# An antibody Fv against a molybdopterin converting factor subunit

A helix glutamate, met by a leucine, a tyrosine and an arginine of the starting antibody, is the most distinctive residue of this site. The target is the small subunit of molybdopterin converting factor from Desulfurococcus. All structures and rankings here come from prediction, and no affinity has been measured.

Target sequence: MKVRVRYMLWLESKAGTREEVIELNKGSTLRGLLEIVSERHPGLAKYISELLQGTSQIIVLHNSKTSGKGLDTVLMDMDTVVLMPPVSGG

Starting Fv: VH: EVQLVQSGAEVKKPGSSVKVSCKASGGTSLFSAISWVRQAPGQGLEWMGVIVLINGKTDYAQKFQGRVTITADESTSTAYMELSSLRSEDTAVYYCARSLYGSDSLYIAYWGQGTLVTVSS VL: NFMLTQPHSVSESPGKTVTISCTRSSGDIGYNFVQWYQQRPGSAPTTVIYRNSDRPSGVPDRFSGSIDSSSNSASLTISGLKTEDEADYYCQSYDGDSKVMVFGGGTKLTVL

This is the structural model for those sequences.
């Protein structure tokens, strides 16, 4: 199955692209996707590590929403995942 | 590049043990996992097991459970595979392989050159 | 646990296209990534495809991989076939639930 990933704001420069399509196993979760993103993009590895540990302020949107299941959210074919850094200034 | 350099060929008698080393050099110094795969003469590839380097967790193929021990020493960037109670059918080329280990995936990125182990009386 | 079945041999002429199949015995092929390894005679294997269709750096784009749920199989396709492609090819998957790495039996590619 295939999922679209978008990197917002300064995450785009760390990834080296604004968006990409990633092939996943059926039944993969946000956790599984983030592991692949980290391998593809060394510039994101630090931030992905924080996400996986639950210490990150980066927001992960699944089809425009946050999920109550967090990283255990199961992804479906043609889903979109957006990584968005925290907005500072208040 | 990551390079995996294995120890040299060995000739062993039935009932003995062999320990093959696999040293990583070049590229990143961190591996996610090291797999061991063997190939008997004229045969296909047969997975033996894996060690996950961050936590030392091992998984072994059922066929080798109880006879194989896979270890790693991060200070020397070296993994080891020890196979005990050797038989003639254990004659094979033994490969170490740097593997990428995820939540539900394991695949091989780089292969060592192989180590021939011959078991004969 | 599942098995991966490959044809024992395939052959094709230089410049042509060959496809090597890898059929999964149980469960959907789409649940577990398929890898492909090339092994030339007397050499260690090298990875030519991972995660169904990704190519490692240095692997020519004439090597491609795909999966097909309707036939429950993966395919390695080599276009613009060269004599240097003559090798054994192995597919591989990993079942994370049972912690088992599975190899296909291998396919000998002959370039005539």
């Amino acid at each position: 199955m295939k999922v679209r990933v978008r990197y917002m704001l300064w995450l785009e420069s760390k990834a080296g692209t604004r968006e990409e399509v990633i092939e996943l196993n059926k039944g993969s979760t946000l956790r599984g996707l983030l592991e692949i993103v980290s391998e593809r993009h060394p510039g994101l590895a630090k931030y992905i590590s924080e996400l996986l540990q639950g210490t990150s302020q980066i927001i992960v949107l699944h089809n425009s929403k946050t999920s109550g299941k967090g990283l255990d959210t199961v992804l479906m074919d043609m889903d979109t995942v957006v990584l968005m850094p925290p907005v500072s200034g208040g | 590049e990551v390079q995996l350099v294995q120890s040299g060929a060995e000739v062993k008698k039935p009932g003995s043990s062999v320990k093959v080393s696999c040293k990583a050099s070049g590229g990143t110094s961190l591996f996610s996992a090291i797999s061991w795969v063997r190939q008997a003469p004229g045969q296909g590839l047969e997975w033996m097991g894996v060690i996950v380097l961050i936590n030392g967790k091992t998984d072994y193929a059922q066929k080798f459970q109880g006879r194989v021990t896979i270890t790693a020493d991060e200070s020397t960037s070296t993994a080891y595979m020890e196979l005990s109670s050797l038989r003639s059918e254990d004659t094979a080329v033994y490969y170490c392989a740097r593997s990428l280990y995820g939540s539900d995936s394991l695949y091989i990125a780089y292969w060592g050159q192989g180590t021939l182990v011959t078991v004969s009386s | 646990n599942f098995m991966l079945t490959q044809p024992h041999s395939v052959s094709e002429s230089p410049g042509k296209t060959v496809t090597i199949s890898c059929t999964r015995s149980s469960g959907d092929i789409g649940y577990n990534f398929v890898q492909w390894y090339q092994q030339r005679p007397g050499s260690a294997p090298t990875t030519v495809i991972y995660r169904n269709s990704d190519r490692p750096s240095g692997v020519p784009d004439r090597f491609s991989g795909s999966i097909d749920s309707s036939s429950n199989s993966a395919s390695l396709t080599i276009s613009g076939l060269k004599t240097e492609d003559e090798a054994d090819y192995y597919c591989q998957s990993y079942d994370g639930d049972s912690k088992v790495m599975v190899f296909g039996g291998g396919t000998k590619l002959t370039v005539l």

Antibody residues carry H: for the heavy chain or L: for the light chain, and target residues have no prefix. Numbering is sequential along each chain. Each design is built from, and compared with, the best so far, called the working design.

## The charged pair E39 and R40

L:D54E lengthens a CDR-L2 aspartate that forms a salt bridge with R40. The design ranks about the same. Glutamate keeps the bridge, so charge seems to matter more than reach. The starting Fv remains the working design.

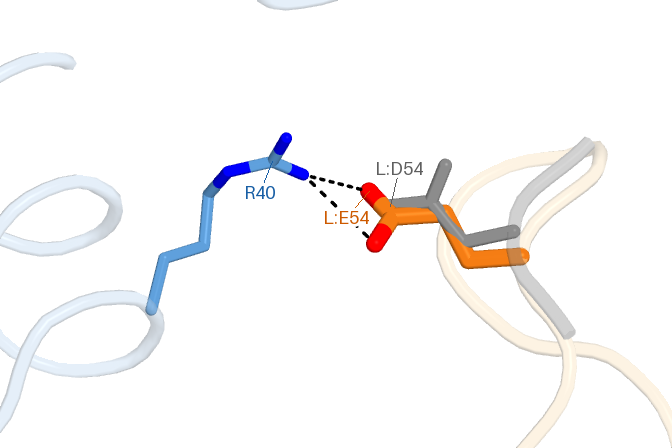
L:D54E beside R40, with the old side chain gray, the new one orange and target residues blue. The close-ups each come from a single predicted structure, whose polar contacts are dashed; only those that persist from model to model count as bonds in the text.

H:V52A/H:A109K changes a residue each in CDR-H2 and CDR-H3, neither in steady contact with the target. Computed binding goes up sharply, and both changes enter the working design. H:A52 still has no steady partner, while H:K109 forms a salt bridge with E39. That charge pairing plausibly outweighs a new approach of H:D104 to the like-charged E35, though neither change is tested alone.

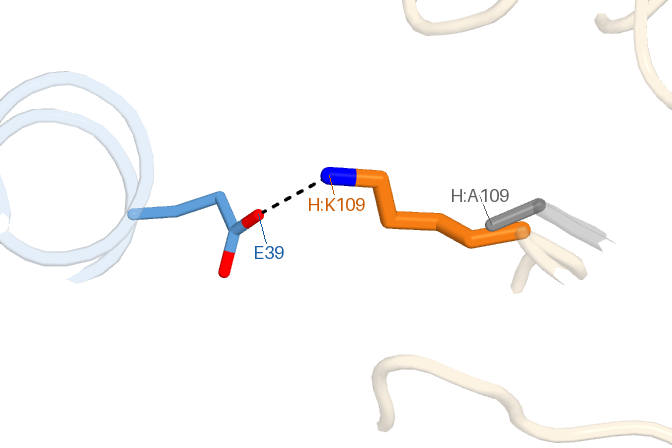
H:A109K beside E39.

## The N25–K26 loop and E35

H:S103H/L:G30Q replaces a CDR-H3 serine that hydrogen-bonds to E35 through both backbone and side chain, and a CDR-L1 glycine whose backbone bonds to that of K26. The design ranks far worse. Both backbone bonds survive, L:Q30 rests against K26 and L:Y31 gains a backbone bond to N25. However, the serine's side-chain bond is gone, and L:D28 loses its packing and salt bridge with K26. Either change could be responsible.

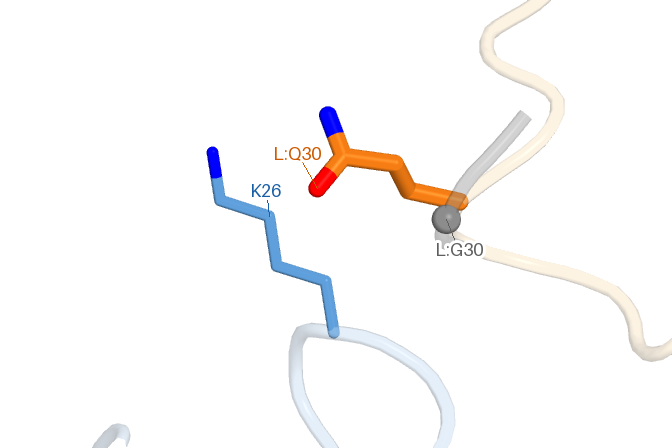
L:G30Q beside K26.

L:G30F/L:N32F puts phenylalanines at two CDR-L1 positions that make backbone hydrogen bonds to K26 and N25, respectively. By the model, this design is far less likely to bind. It has no reliable placement on the target, so contacts cannot explain the result. Two large rings may crowd the meeting of the loops.

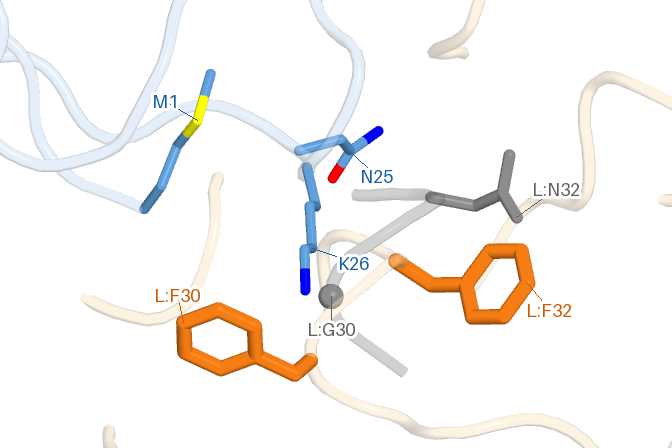
L:G30F/L:N32F with M1, N25 and K26.

L:F33S removes a CDR-L1 ring that lies against E23, L24, N25 and I36, at a position that also makes a backbone bond to N25. Computed binding goes down steeply. Serine only grazes N25, L:N32 loses its bond to N25, and L:N52 lets go of E23. The ring probably both covers a nonpolar patch and steadies the polar contacts around it.

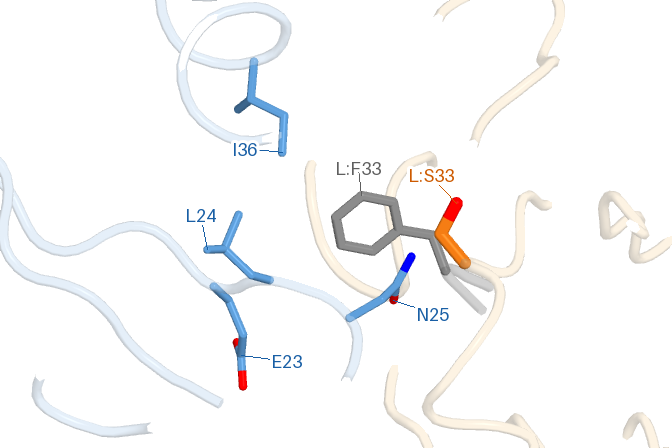
L:F33S with E23, L24, N25 and I36.

H:S103D puts an acid in place of the serine that bonds twice to E35. The design ranks far worse. Only the backbone bond remains, the binding pose shifts, and H:D104 no longer sits near E35. Like histidine, aspartate fails to reproduce the small hydroxyl's bond, and its charge probably repels the glutamate too.

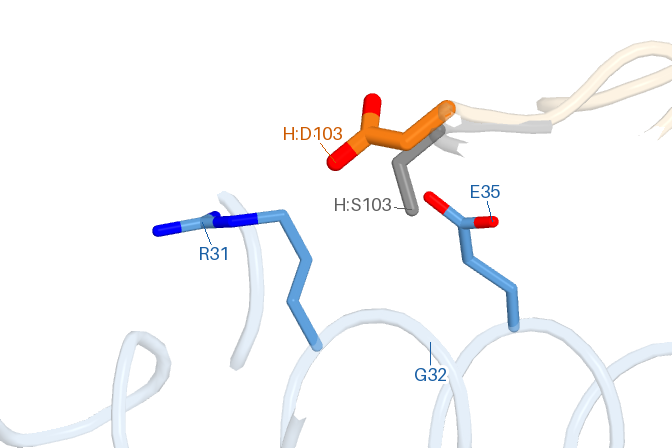
H:S103D with R31, G32 and E35.

## The helix face around I36

In H:D104T/L:R51Y, the original CDR-H3 aspartate makes a backbone bond to N25 and a hydrogen bond to S28, close to E35. The CDR-L2 arginine lies against I36 near R40, and in the working design it lacks its starting bridge to E39. Computed binding goes far down. L:Y51 contacts I36, both it and H:Y107 pack against and hydrogen-bond to E39, and L:Y31 gains a backbone bond to N25. But H:T104 only brushes N25, and the H:K109 bridge to E39 is lost. The neutral contacts seem a poor trade, although the two changes cannot be separated.

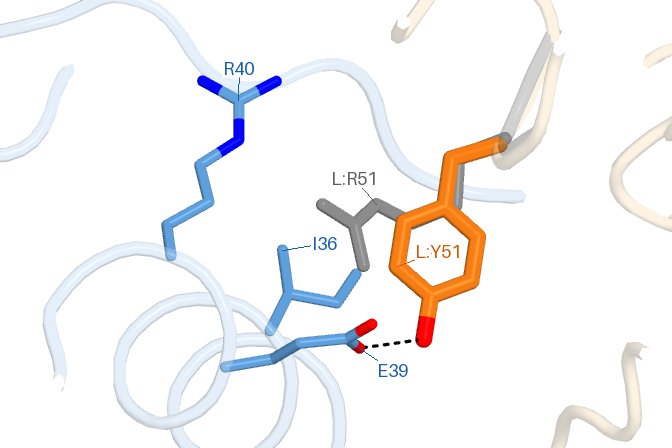
L:R51Y with I36, E39 and R40.

H:Y107N/L:F33L replaces a CDR-H3 tyrosine that now only skims E39, along with the ring spanning E23, L24, N25 and I36. The model makes this design much less likely to bind. No dependable pose emerges from which to read contacts. Losing the phenylalanine is a reasonable suspect given L:F33S, but the tyrosine change may contribute.

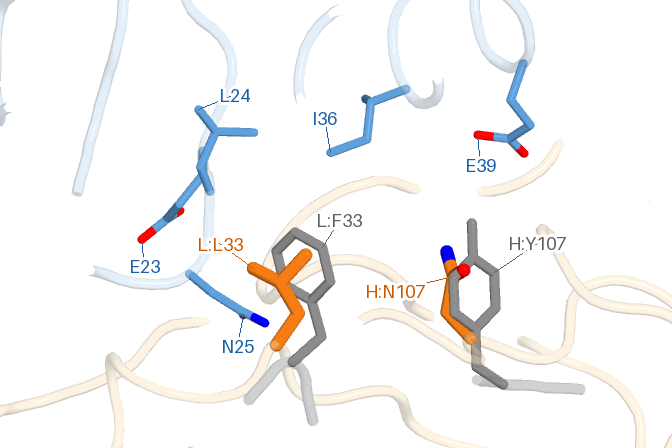
L:F33L and H:Y107N with E23, L24, N25, I36 and E39.

L:R51Q changes only the arginine that rests on I36 near R40. The design ranks worse. Glutamine makes just glancing contact with E23, I36 and R40. Arginine's long side chain apparently contributes more than its closeness to another positive charge costs.

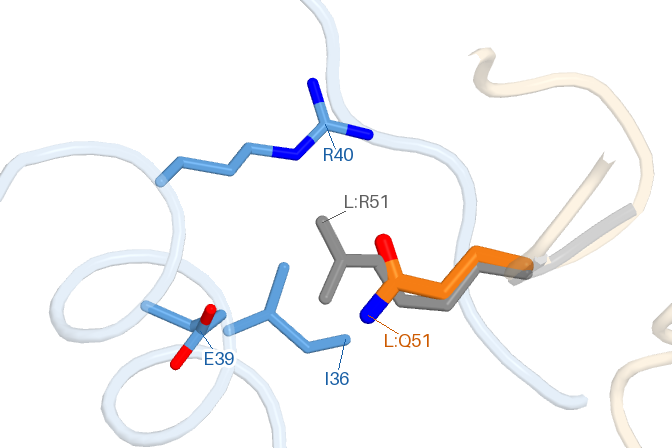
L:R51Q with I36, E39 and R40.

## CDR-L1 along the target loop

L:G30D adds an acid at the glycine that pairs backbones with K26. Computed binding is essentially unchanged, and the working design keeps glycine. Aspartate preserves the backbone bond and leans on K26, while L:D28 loses its packing and bridge there. The gain and loss may offset each other.

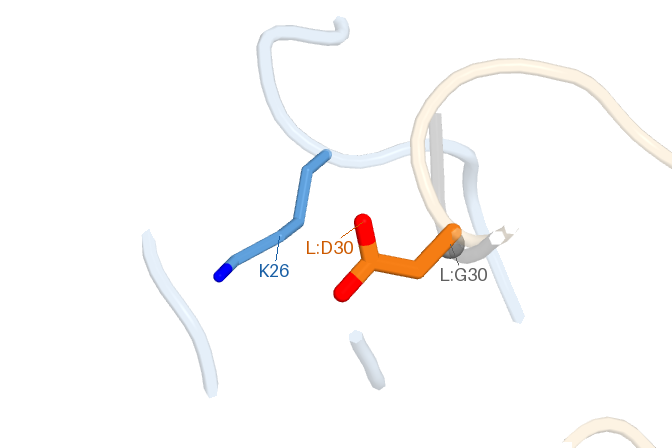
L:G30D beside K26.

H:D104H/L:F33W replaces the aspartate bonded to N25 and S28 and enlarges the ring lying on E23, L24, N25 and I36. The design ranks far worse. H:H104 has no steady contact. Tryptophan still covers L24, N25 and I36, but loses E23 and the backbone bond to N25. As with L:F33S, L:N32 releases N25 and L:N52 releases E23. This suggests that the larger ring fits poorly, though the lost aspartate may also matter.

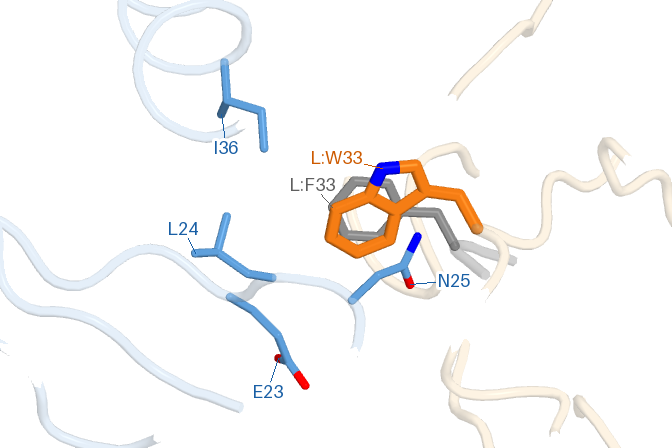
L:F33W with E23, L24, N25 and I36.

## The heavy chain over the helices

H:L100F changes a CDR-H3 leucine that sits against E39. The design is more likely to bind, by the model, and becomes the working design. Phenylalanine reaches both E35 and E39, and H:S29 gains a hydrogen bond to E39, while L:N32 loses its bond to N25. The glutamates lie one helical turn apart, and a broad ring can plausibly cover the nonpolar stems of both.

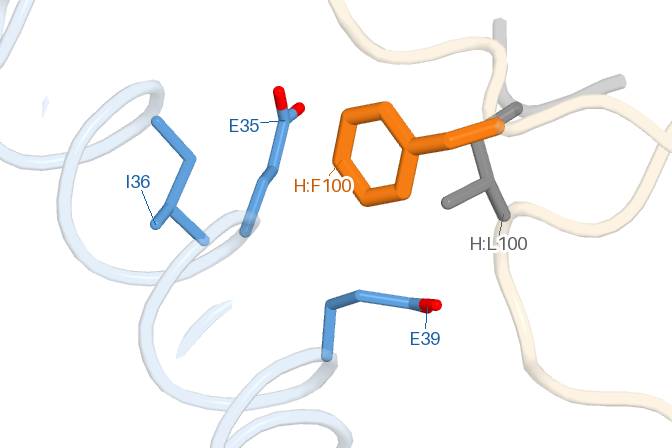
H:L100F with E35, I36 and E39.

H:L30W/H:D104G enlarges a CDR-H1 leucine touching S49 and removes the aspartate bonded to N25 and S28. Computed binding goes down. Tryptophan reaches S49 and Q53, H:F31 meets S38, and H:S103 gains bonds to N25. Meanwhile H:G104 has no steady contact, H:S29 releases E39, and E35 loses both the H:F100 packing and the H:S103 side-chain bond. The looser hold on the glutamates may explain the drop, which cannot be assigned to either change alone.

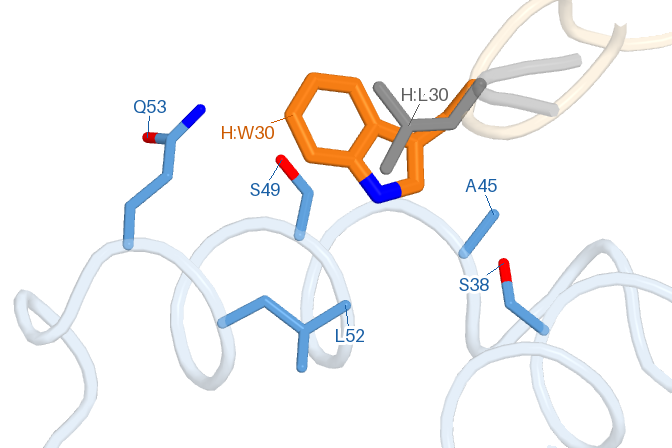
H:L30W with S38, A45, S49, L52 and Q53.

## The light chain from E23 to K26

L:N52D turns a CDR-L2 amide that touches and hydrogen-bonds to E23 into an acid. The design ranks far worse. Aspartate makes no steady contact, and neighboring L:S53 also loses its bond to E23. The shape hardly differs, so the likely cause is the swap of a hydrogen-bond donor for a negative charge facing a glutamate.

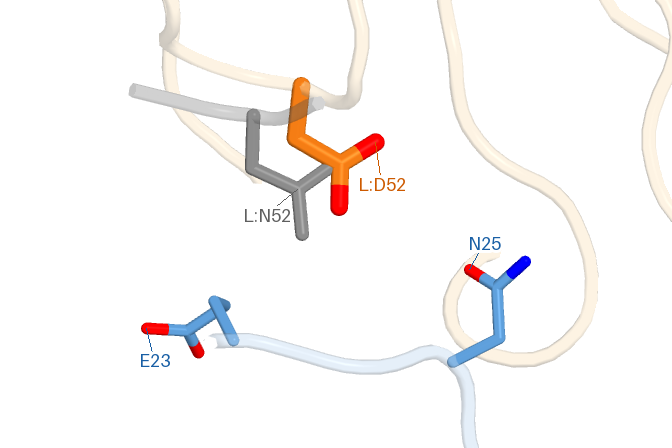
L:N52D with E23 and N25.

L:F33S, now in the working design carrying H:F100, again removes the ring from E23, L24, N25 and I36. By the model, the design is far less likely to bind. This time serine keeps the backbone bond to N25, but the packing is gone and L:S53 releases E23. The backbone bond alone appears unable to stand in for the ring.

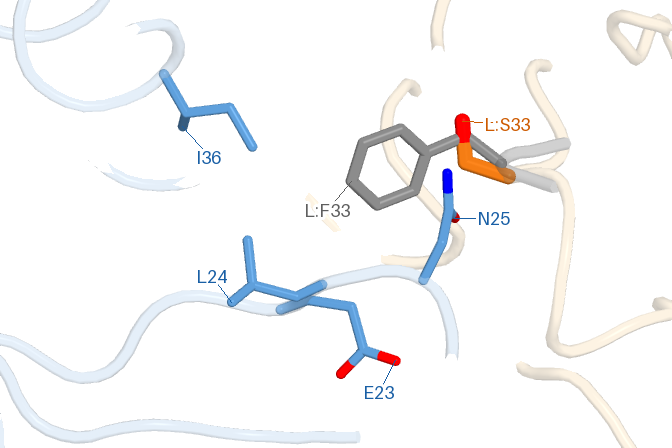
L:F33S beside E23, L24, N25 and I36.

L:G30E places a longer acid at the glycine bonded to the K26 backbone. The design ranks about level and is not carried forward. Glutamate keeps that bond and adds packing and a salt bridge with K26, while L:D28 loses its packing there. A second acid may add little to a lysine that already has a partner.

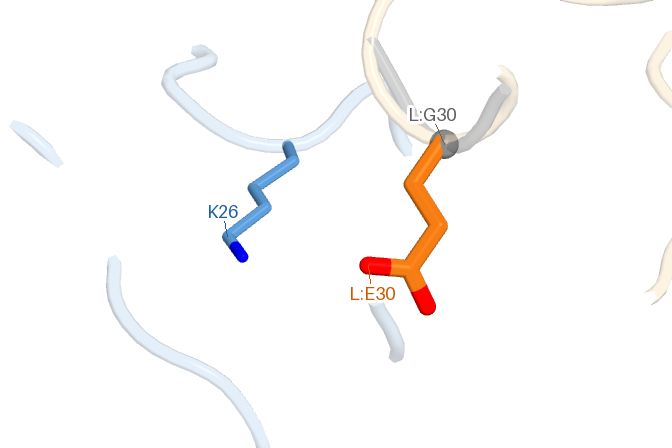
L:G30E beside K26.

## The whole interface

The best design is H:V52A/H:L100F/H:A109K. It ranks far better than the starting Fv, and its interface is predicted with confidence.

Its sequence: VH: EVQLVQSGAEVKKPGSSVKVSCKASGGTSLFSAISWVRQAPGQGLEWMGVIALINGKTDYAQKFQGRVTITADESTSTAYMELSSLRSEDTAVYYCARSFYGSDSLYIKYWGQGTLVTVSS VL: NFMLTQPHSVSESPGKTVTISCTRSSGDIGYNFVQWYQQRPGSAPTTVIYRNSDRPSGVPDRFSGSIDSSSNSASLTISGLKTEDEADYYCQSYDGDSKVMVFGGGTKLTVL

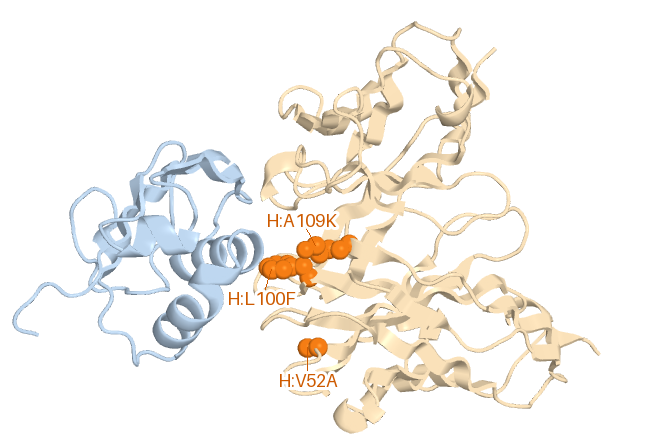
The whole final complex, with the target pale blue, the binder pale orange and side chains that differ from the start as orange spheres.

At E35 and E39, the predictions favor phenylalanine at H:100 to span both glutamates and a small hydroxyl at H:103 to bond with E35. They also favor lysine at H:109 facing E39, with the caveat that it arrives together with H:V52A. Aspartate at H:104 seems worth keeping for its bonds to N25 and S28, although every replacement comes with a second change.

On the light chain, they favor phenylalanine at L:33 over L24 and I36, arginine at L:51 against I36, and a neutral hydrogen-bond donor at L:52 for E23. Either acid serves at L:54 opposite R40, and L:30 accepts glycine or an acid while keeping its backbone bond to K26.

The predictions argue against new acids at H:103 or L:52, which face target glutamates, against shrinking L:F33, and against paired bulky rings at L:30 and L:32. Extra contacts do not raise computed binding in the designs where they come at the expense of existing bonds to E35 or E39.